Q: The target is a PemK/MazF family toxin from a type II toxin-antitoxin system, with this sequence: MAGSGRVPLRGEIWWVQTPSRPGDPHQPRPALCVSADVRNRNRDHALFVPIYSRGRPGPTRVVLSRGTGGLPHDSIAFCEEVTTLDFDFLAEGPLGDVVPERVLREAVLAIRRAAGDVVLDD

The starting design is a 70-residue minibinder: GPLTKEERFKVWRAILERLAKEYGLEDELNSPQVVYVFNDIVKYEPGISLEELEGEFRELLDTVRERKEQ

The predicted pose of the binder on its target:
Amino acid sequence: MAGSGRVPLRGEIWWVQTPSRPGDPHQPRPALCVSADVRNRNRDHALFVPIYSRGRPGPTRVVLSRGTGGLPHDSIAFCEEVTTLDFDFLAEGPLGDVVPERVLREAVLAIRRAAGDVVLDD
Amino acid sequence: GPLTKEERFKVWRAILERLAKEYGLEDELNSPQVVYVFNDIVKYEPGISLEELEGEFRELLDTVRERKEQ
């Protein structure tokens, strides 16, 4: 039986461990869960946006202040890098409470811009 | 040539360790906060000067100290 602490909720930030590559060792980074709770409960994977402590802001990114979702450092969510992560890659979490709904809306809009969906405001 | 990522990790880790000792924060060197920020600097800032690198490490350690004071 999977405990609630092992199934991510939409809006939680978790430490995730990406698969290693030559010259890129296993290292934890925060990631924001953006997939719906009903999907997360019924699968062994979820949709995550990786979070970085370096990088330029931009229309496909969301700036996150330290403390948001339990983040330990000012950070940027790279929504153009949204991906499926198997729960085997969840290292520790959640870091804190779900992020404010505004942050989730901004992340979804950033994903839409990365997918080319936002030309509607011309 | 320029340092590889593995060489940066080792050399820059030694620098961070020295600065952490100066701050009295050696016990934080493997904390998620420090690992997260350090690894991104190694990966994302390959061209950073040593002066800028030490500045970034001091800023990180300042942030760790502030967190611990809360």

How does it sit on the toxin?

A: Every structure and effect here is predicted, and none is measured. The binder lays helix 3 across the target's strands and loops. Binder Y36 rests among strand residues, D40 meets target R29 and S53, and several side chains gather around target R54. Helix 4 reaches target R54 and R66.

Q: Take that design as the parent, to be replaced whenever a better one appears. Binder E45, in a loop, forms a salt bridge with target R54. Could E45Y cost the binder some grip?

A: Yes, the predicted grip loosens greatly. No reliable pose emerges, but losing the negative charge beside R54 is a likely cause.

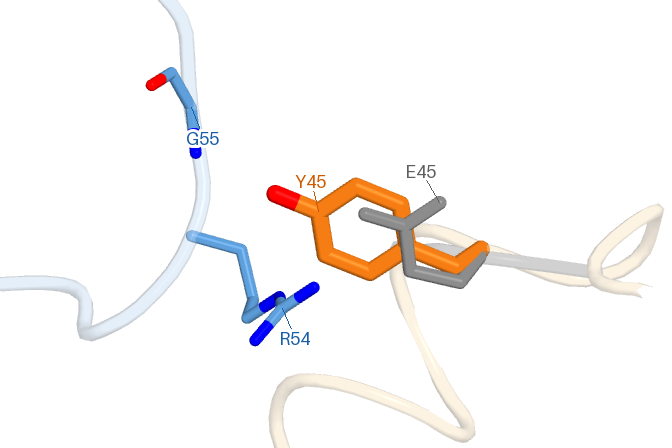
E45Y overlaid on the parent's pose, with the old side chain gray, the new one orange, and target R54 and G55 blue. These views use one predicted model apiece and draw its polar contacts as dashes; a bond that most other predictions lack is treated as absent in the text.

Q: Binder Y36 lies against target W15, P30, I51, Y52 and S53, and hydrogen-bonds to S75 and the backbone of Y52 and S53. Does Y36L help or hurt?

A: It hurts predicted binding. Leucine's placement is uncertain, but it probably fills less of the site, and it has no hydroxyl for those bonds.

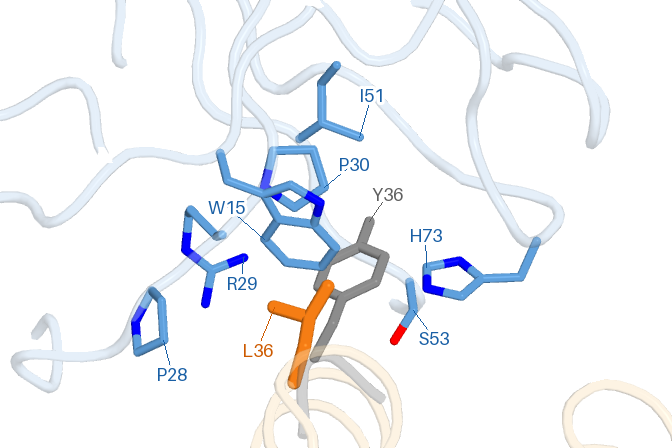
Y36L among target W15, P30, I51 and S53.

Q: On helix 3, N39 leans on target Q27. If the N39G design were made, would it lose grip?

A: No, its modelled grip stays about the same, and the parent stands. Glycine only grazes Q27, while binder K43 now rests against target D24. The asparagine seems to contribute little.

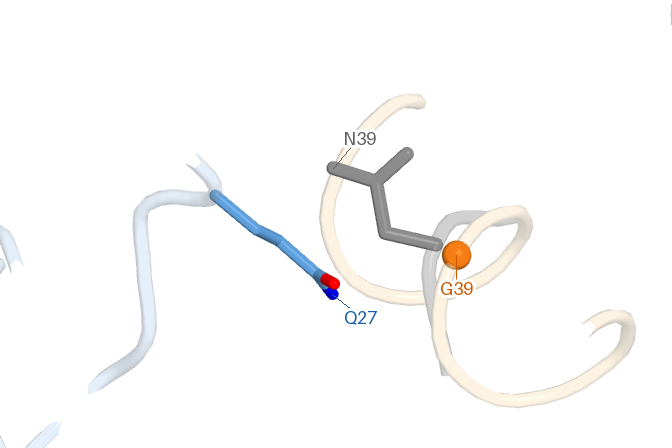
N39G beside target Q27.

Q: Binder D40 pairs with target R29, hydrogen-bonds to the side chain and backbone of S53, and touches R54. Does D40W bind more tightly than the parent?

A: No, it is predicted to bind far less tightly, with no dependable pose. A bulky, neutral ring presumably cannot replace that polar network.

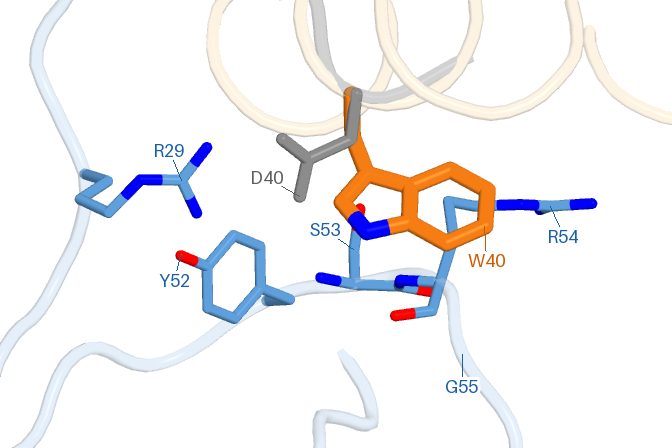
D40W overlaid on the parent's pose, near target R29, S53 and R54.

Q: Is binding lost when D40P replaces the same aspartate?

A: Yes, computed binding declines, and the pose is unsettled. Proline lacks the carboxylate and may also distort helix 3.

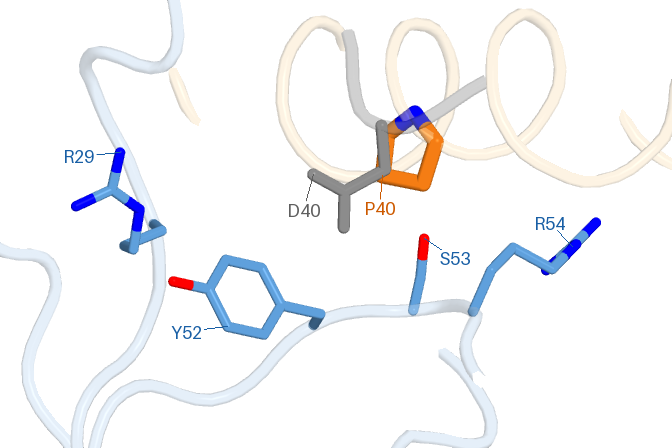
D40P near target R29, Y52, S53 and R54.

Q: D40T puts a small polar residue there. How should it rank against the parent?

A: Far below in predicted binding. Its contacts are uncertain, but a hydroxyl appears a poor substitute for a charged group serving both target R29 and S53.

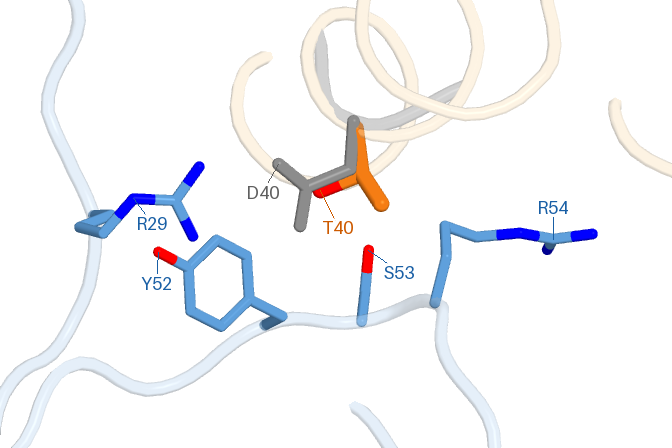
D40T on the parent's pose, beside target R29 and S53.

Q: The next design pairs F9I with E56I. F9, on helix 1, has no steady target contact, while E56, on helix 4, forms a salt bridge with target R54. Could these swaps cost some grip?

A: Yes, the modelled grip loosens, leaving no trustworthy pose. The lost charge could be responsible, or altered packing within the binder; the two cannot be separated.

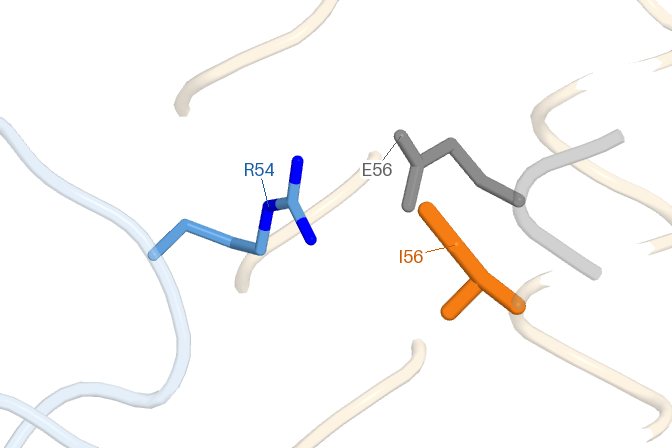
E56I beside target R54.

Q: D40N changes the partner of target R29 and S53, and Y44H changes a helix 3 ring lying against target R54. Together, do they help or hurt?

A: They hurt predicted binding badly, and neither side chain can be placed reliably. Asparagine keeps roughly aspartate's shape without its charge, which hints that charge matters, though the histidine may share the blame.

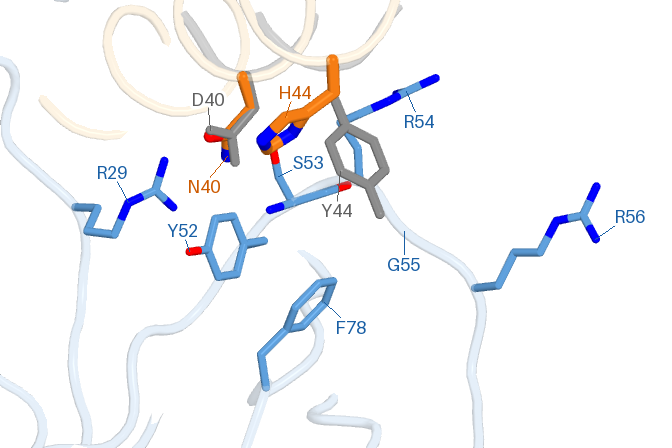
D40N and Y44H on the parent's pose, with target R29, S53, R54 and F78.

Q: If D40V were made alone, opposite target R29 and S53, would the binder lose grip?

A: Yes, its grip is expected to loosen sharply. The pose is unresolved, but valine's side chain can form neither a salt bridge nor hydrogen bonds, which probably explains the loss.

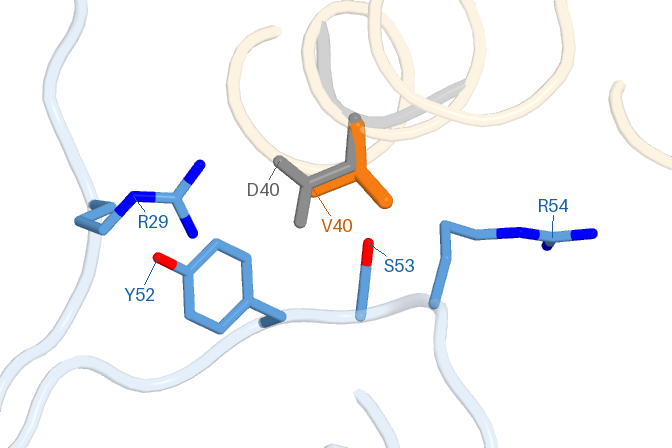
D40V on the parent's pose, near target R29, S53 and R54.

Q: N39F changes the neighbor of target Q27, and D40E lengthens the acid facing target R29. Does the pair bind more tightly than the parent?

A: No, less tightly by prediction, and without a clear pose. Glutamate keeps the charge, so aspartate's reach may matter too, although the phenylalanine could also be at fault.

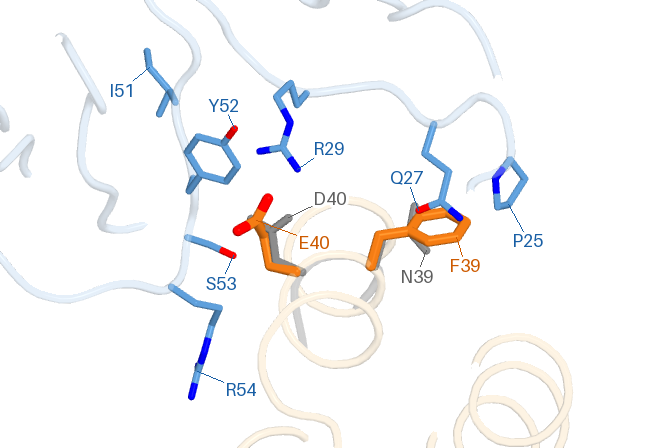
N39F and D40E on the parent's pose, with target Q27, R29 and S53.

Q: Y36W replaces the tyrosine that sits against target W15, P30 and I51 and bonds to Y52, S53 and S75. Is binding lost?

A: No, predicted binding improves, and this design becomes the parent. Binder W36 keeps the tyrosine's packing partners and also presses on target R29, P72, H73 and S75. A hydrogen bond to the backbone of target I51 replaces the old ones. The larger ring probably fills the site better, consistent with the smaller leucine faring worse.

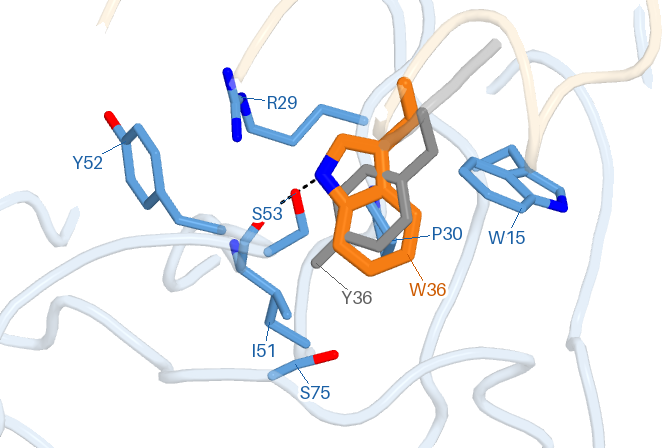
Y36W among target W15, R29, P30, I51 and S75.

Q: In this parent, helix 3 has P32 against target W15 and P28, and Y44 against target Y52 and R54. Where does a design with P32F and Y44F rank?

A: Far above the parent in computed binding, so both swaps carry forward. Each keeps its old partners, while F32 adds target A91 and E92, and F44 adds target G55 and F78. Binder Q33 gains a hydrogen bond to target H73, which binder T63 now touches, and binder K5 loses a salt bridge to target D24. Broader nonpolar contact at both ends of the helix may explain the gain, but neither swap can be credited alone.

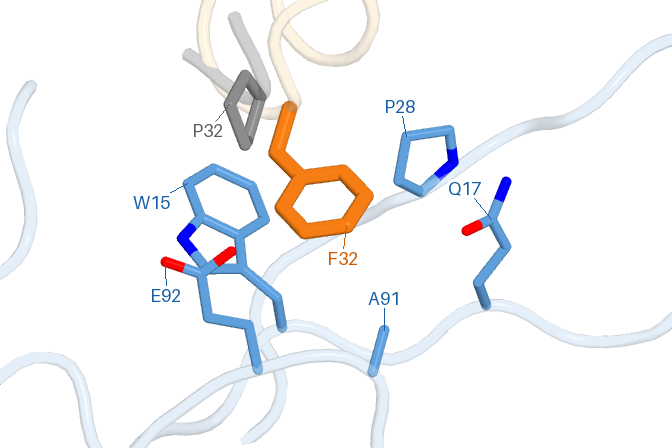
P32F with target W15, P28, A91 and E92.

Q: Binder D40 still holds target R29 and S53, and E66, on helix 4, pairs with target R66. Could D40A with E66L cost some grip?

A: Yes, the predicted grip weakens greatly, with no credible pose. Both acids are gone. The earlier swaps make D40A the likelier cause, though E66L may contribute.

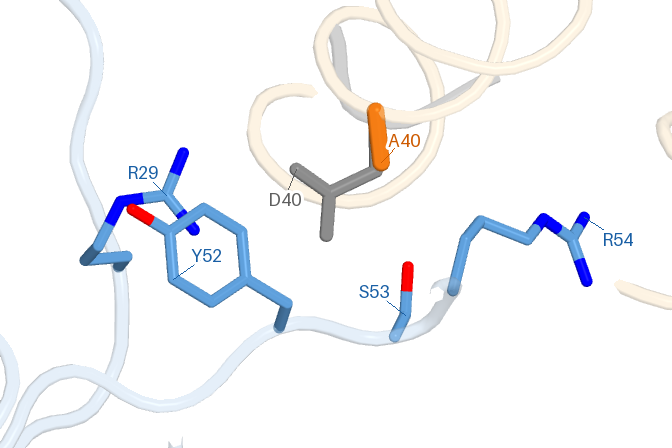
D40A on the parent's pose, beside target R29 and S53.

Q: On helix 3, V37 touches target H73. Does V37L help or hurt when combined with D40T, opposite target R29 and S53?

A: The pair hurts modelled binding severely, and the contacts cannot be assigned. D40T was already damaging alone, so this says little about the leucine.

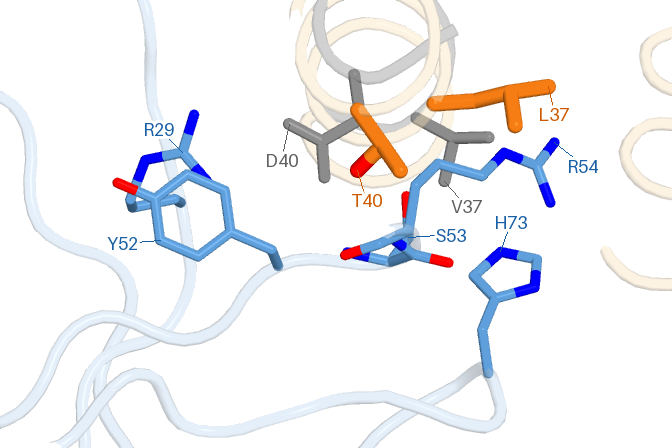
V37L and D40T on the parent's pose, with target R29, S53 and H73.

Q: Binder Q33, early in helix 3, touches target W15, P72 and H73 and hydrogen-bonds to H73. If Q33E were made, would it lose grip?

A: No, its predicted grip tightens, making it the new parent. E33 keeps the contacts with target P72 and H73, including the hydrogen bond, and leaves W15. A carboxylate may suit the histidine better, but the contacts alone do not explain the gain.

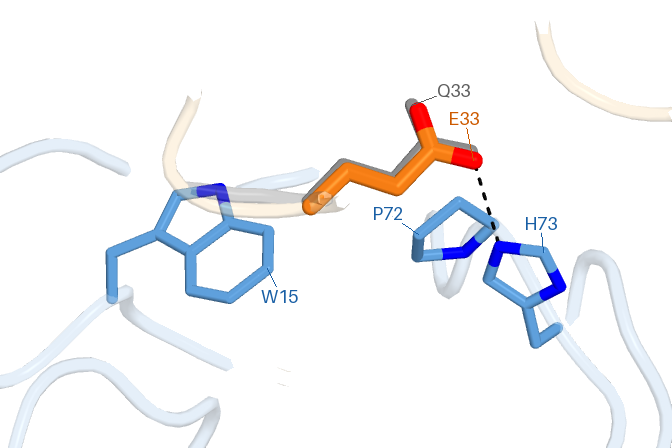
Q33E beside target W15, P72 and H73.

Q: K43, on helix 3, now only brushes target Y52. Does K43D bind more tightly than the parent?

A: No, it is predicted to bind about as tightly, and the swap is not kept. The aspartate just skims target Q27, so the charge here seems to matter little.

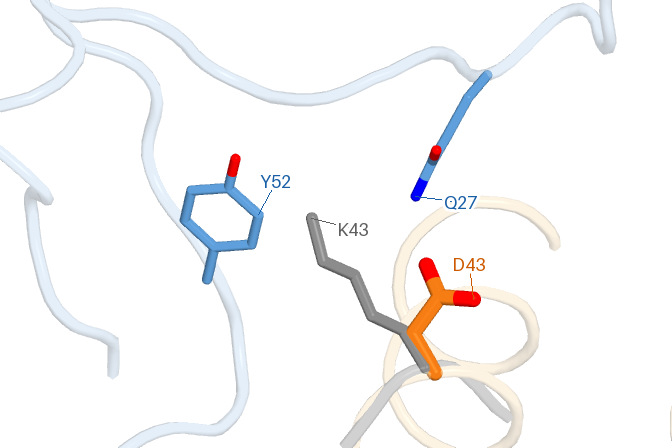
K43D with target Q27 and Y52.

Q: Binder N39 makes only glancing contact with target Q27 in this parent. Is binding lost with N39T?

A: No, computed binding is roughly preserved, and the parent stays. Threonine sits more fully against Q27 without clear benefit, which, like the glycine result, suggests a tolerant position.

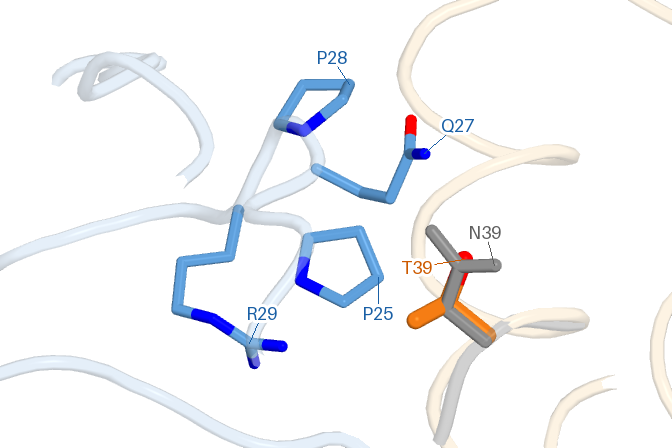
N39T near target P25, Q27, P28 and R29.

Q: Which design is best overall?

A: The one carrying P32F, Q33E, Y36W and Y44F. It is predicted to bind far better than the start, with a confidently modelled interface. Its sequence is: GPLTKEERFKVWRAILERLAKEYGLEDELNSFEVVWVFNDIVKFEPGISLEELEGEFRELLDTVRERKEQ

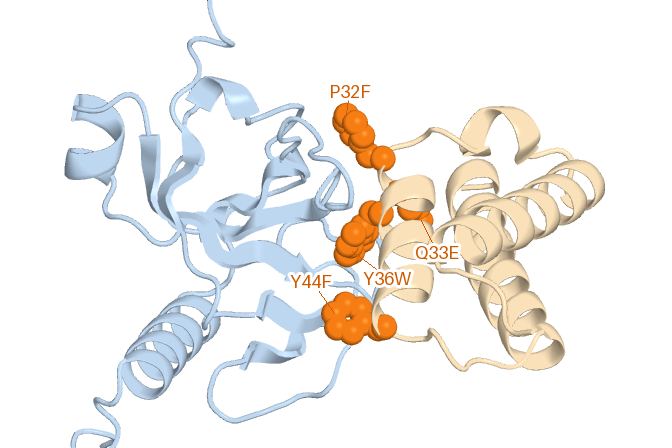
The final complex, with the target pale blue, the binder pale orange, and side chains that differ from the start as orange spheres.

Q: What does this target want from a binder?

A: The predictions favor a helix with tryptophan at 36, filling the site by target W15, P30 and I51, and aspartate at 40, engaging target R29 and S53. They also favor phenylalanines at binder 32 and 44, judged as a pair, and glutamate at 33 beside target H73. The binder's acids at 45 and 56 look worth keeping, although only E56 pairs with target R54 in the final model and it was never swapped alone. Binder positions 39 and 43 tolerate the swaps tried. The predictions argue against shrinking the side chain at 36, removing negative charge near target R54 and, most consistently, replacing binder D40.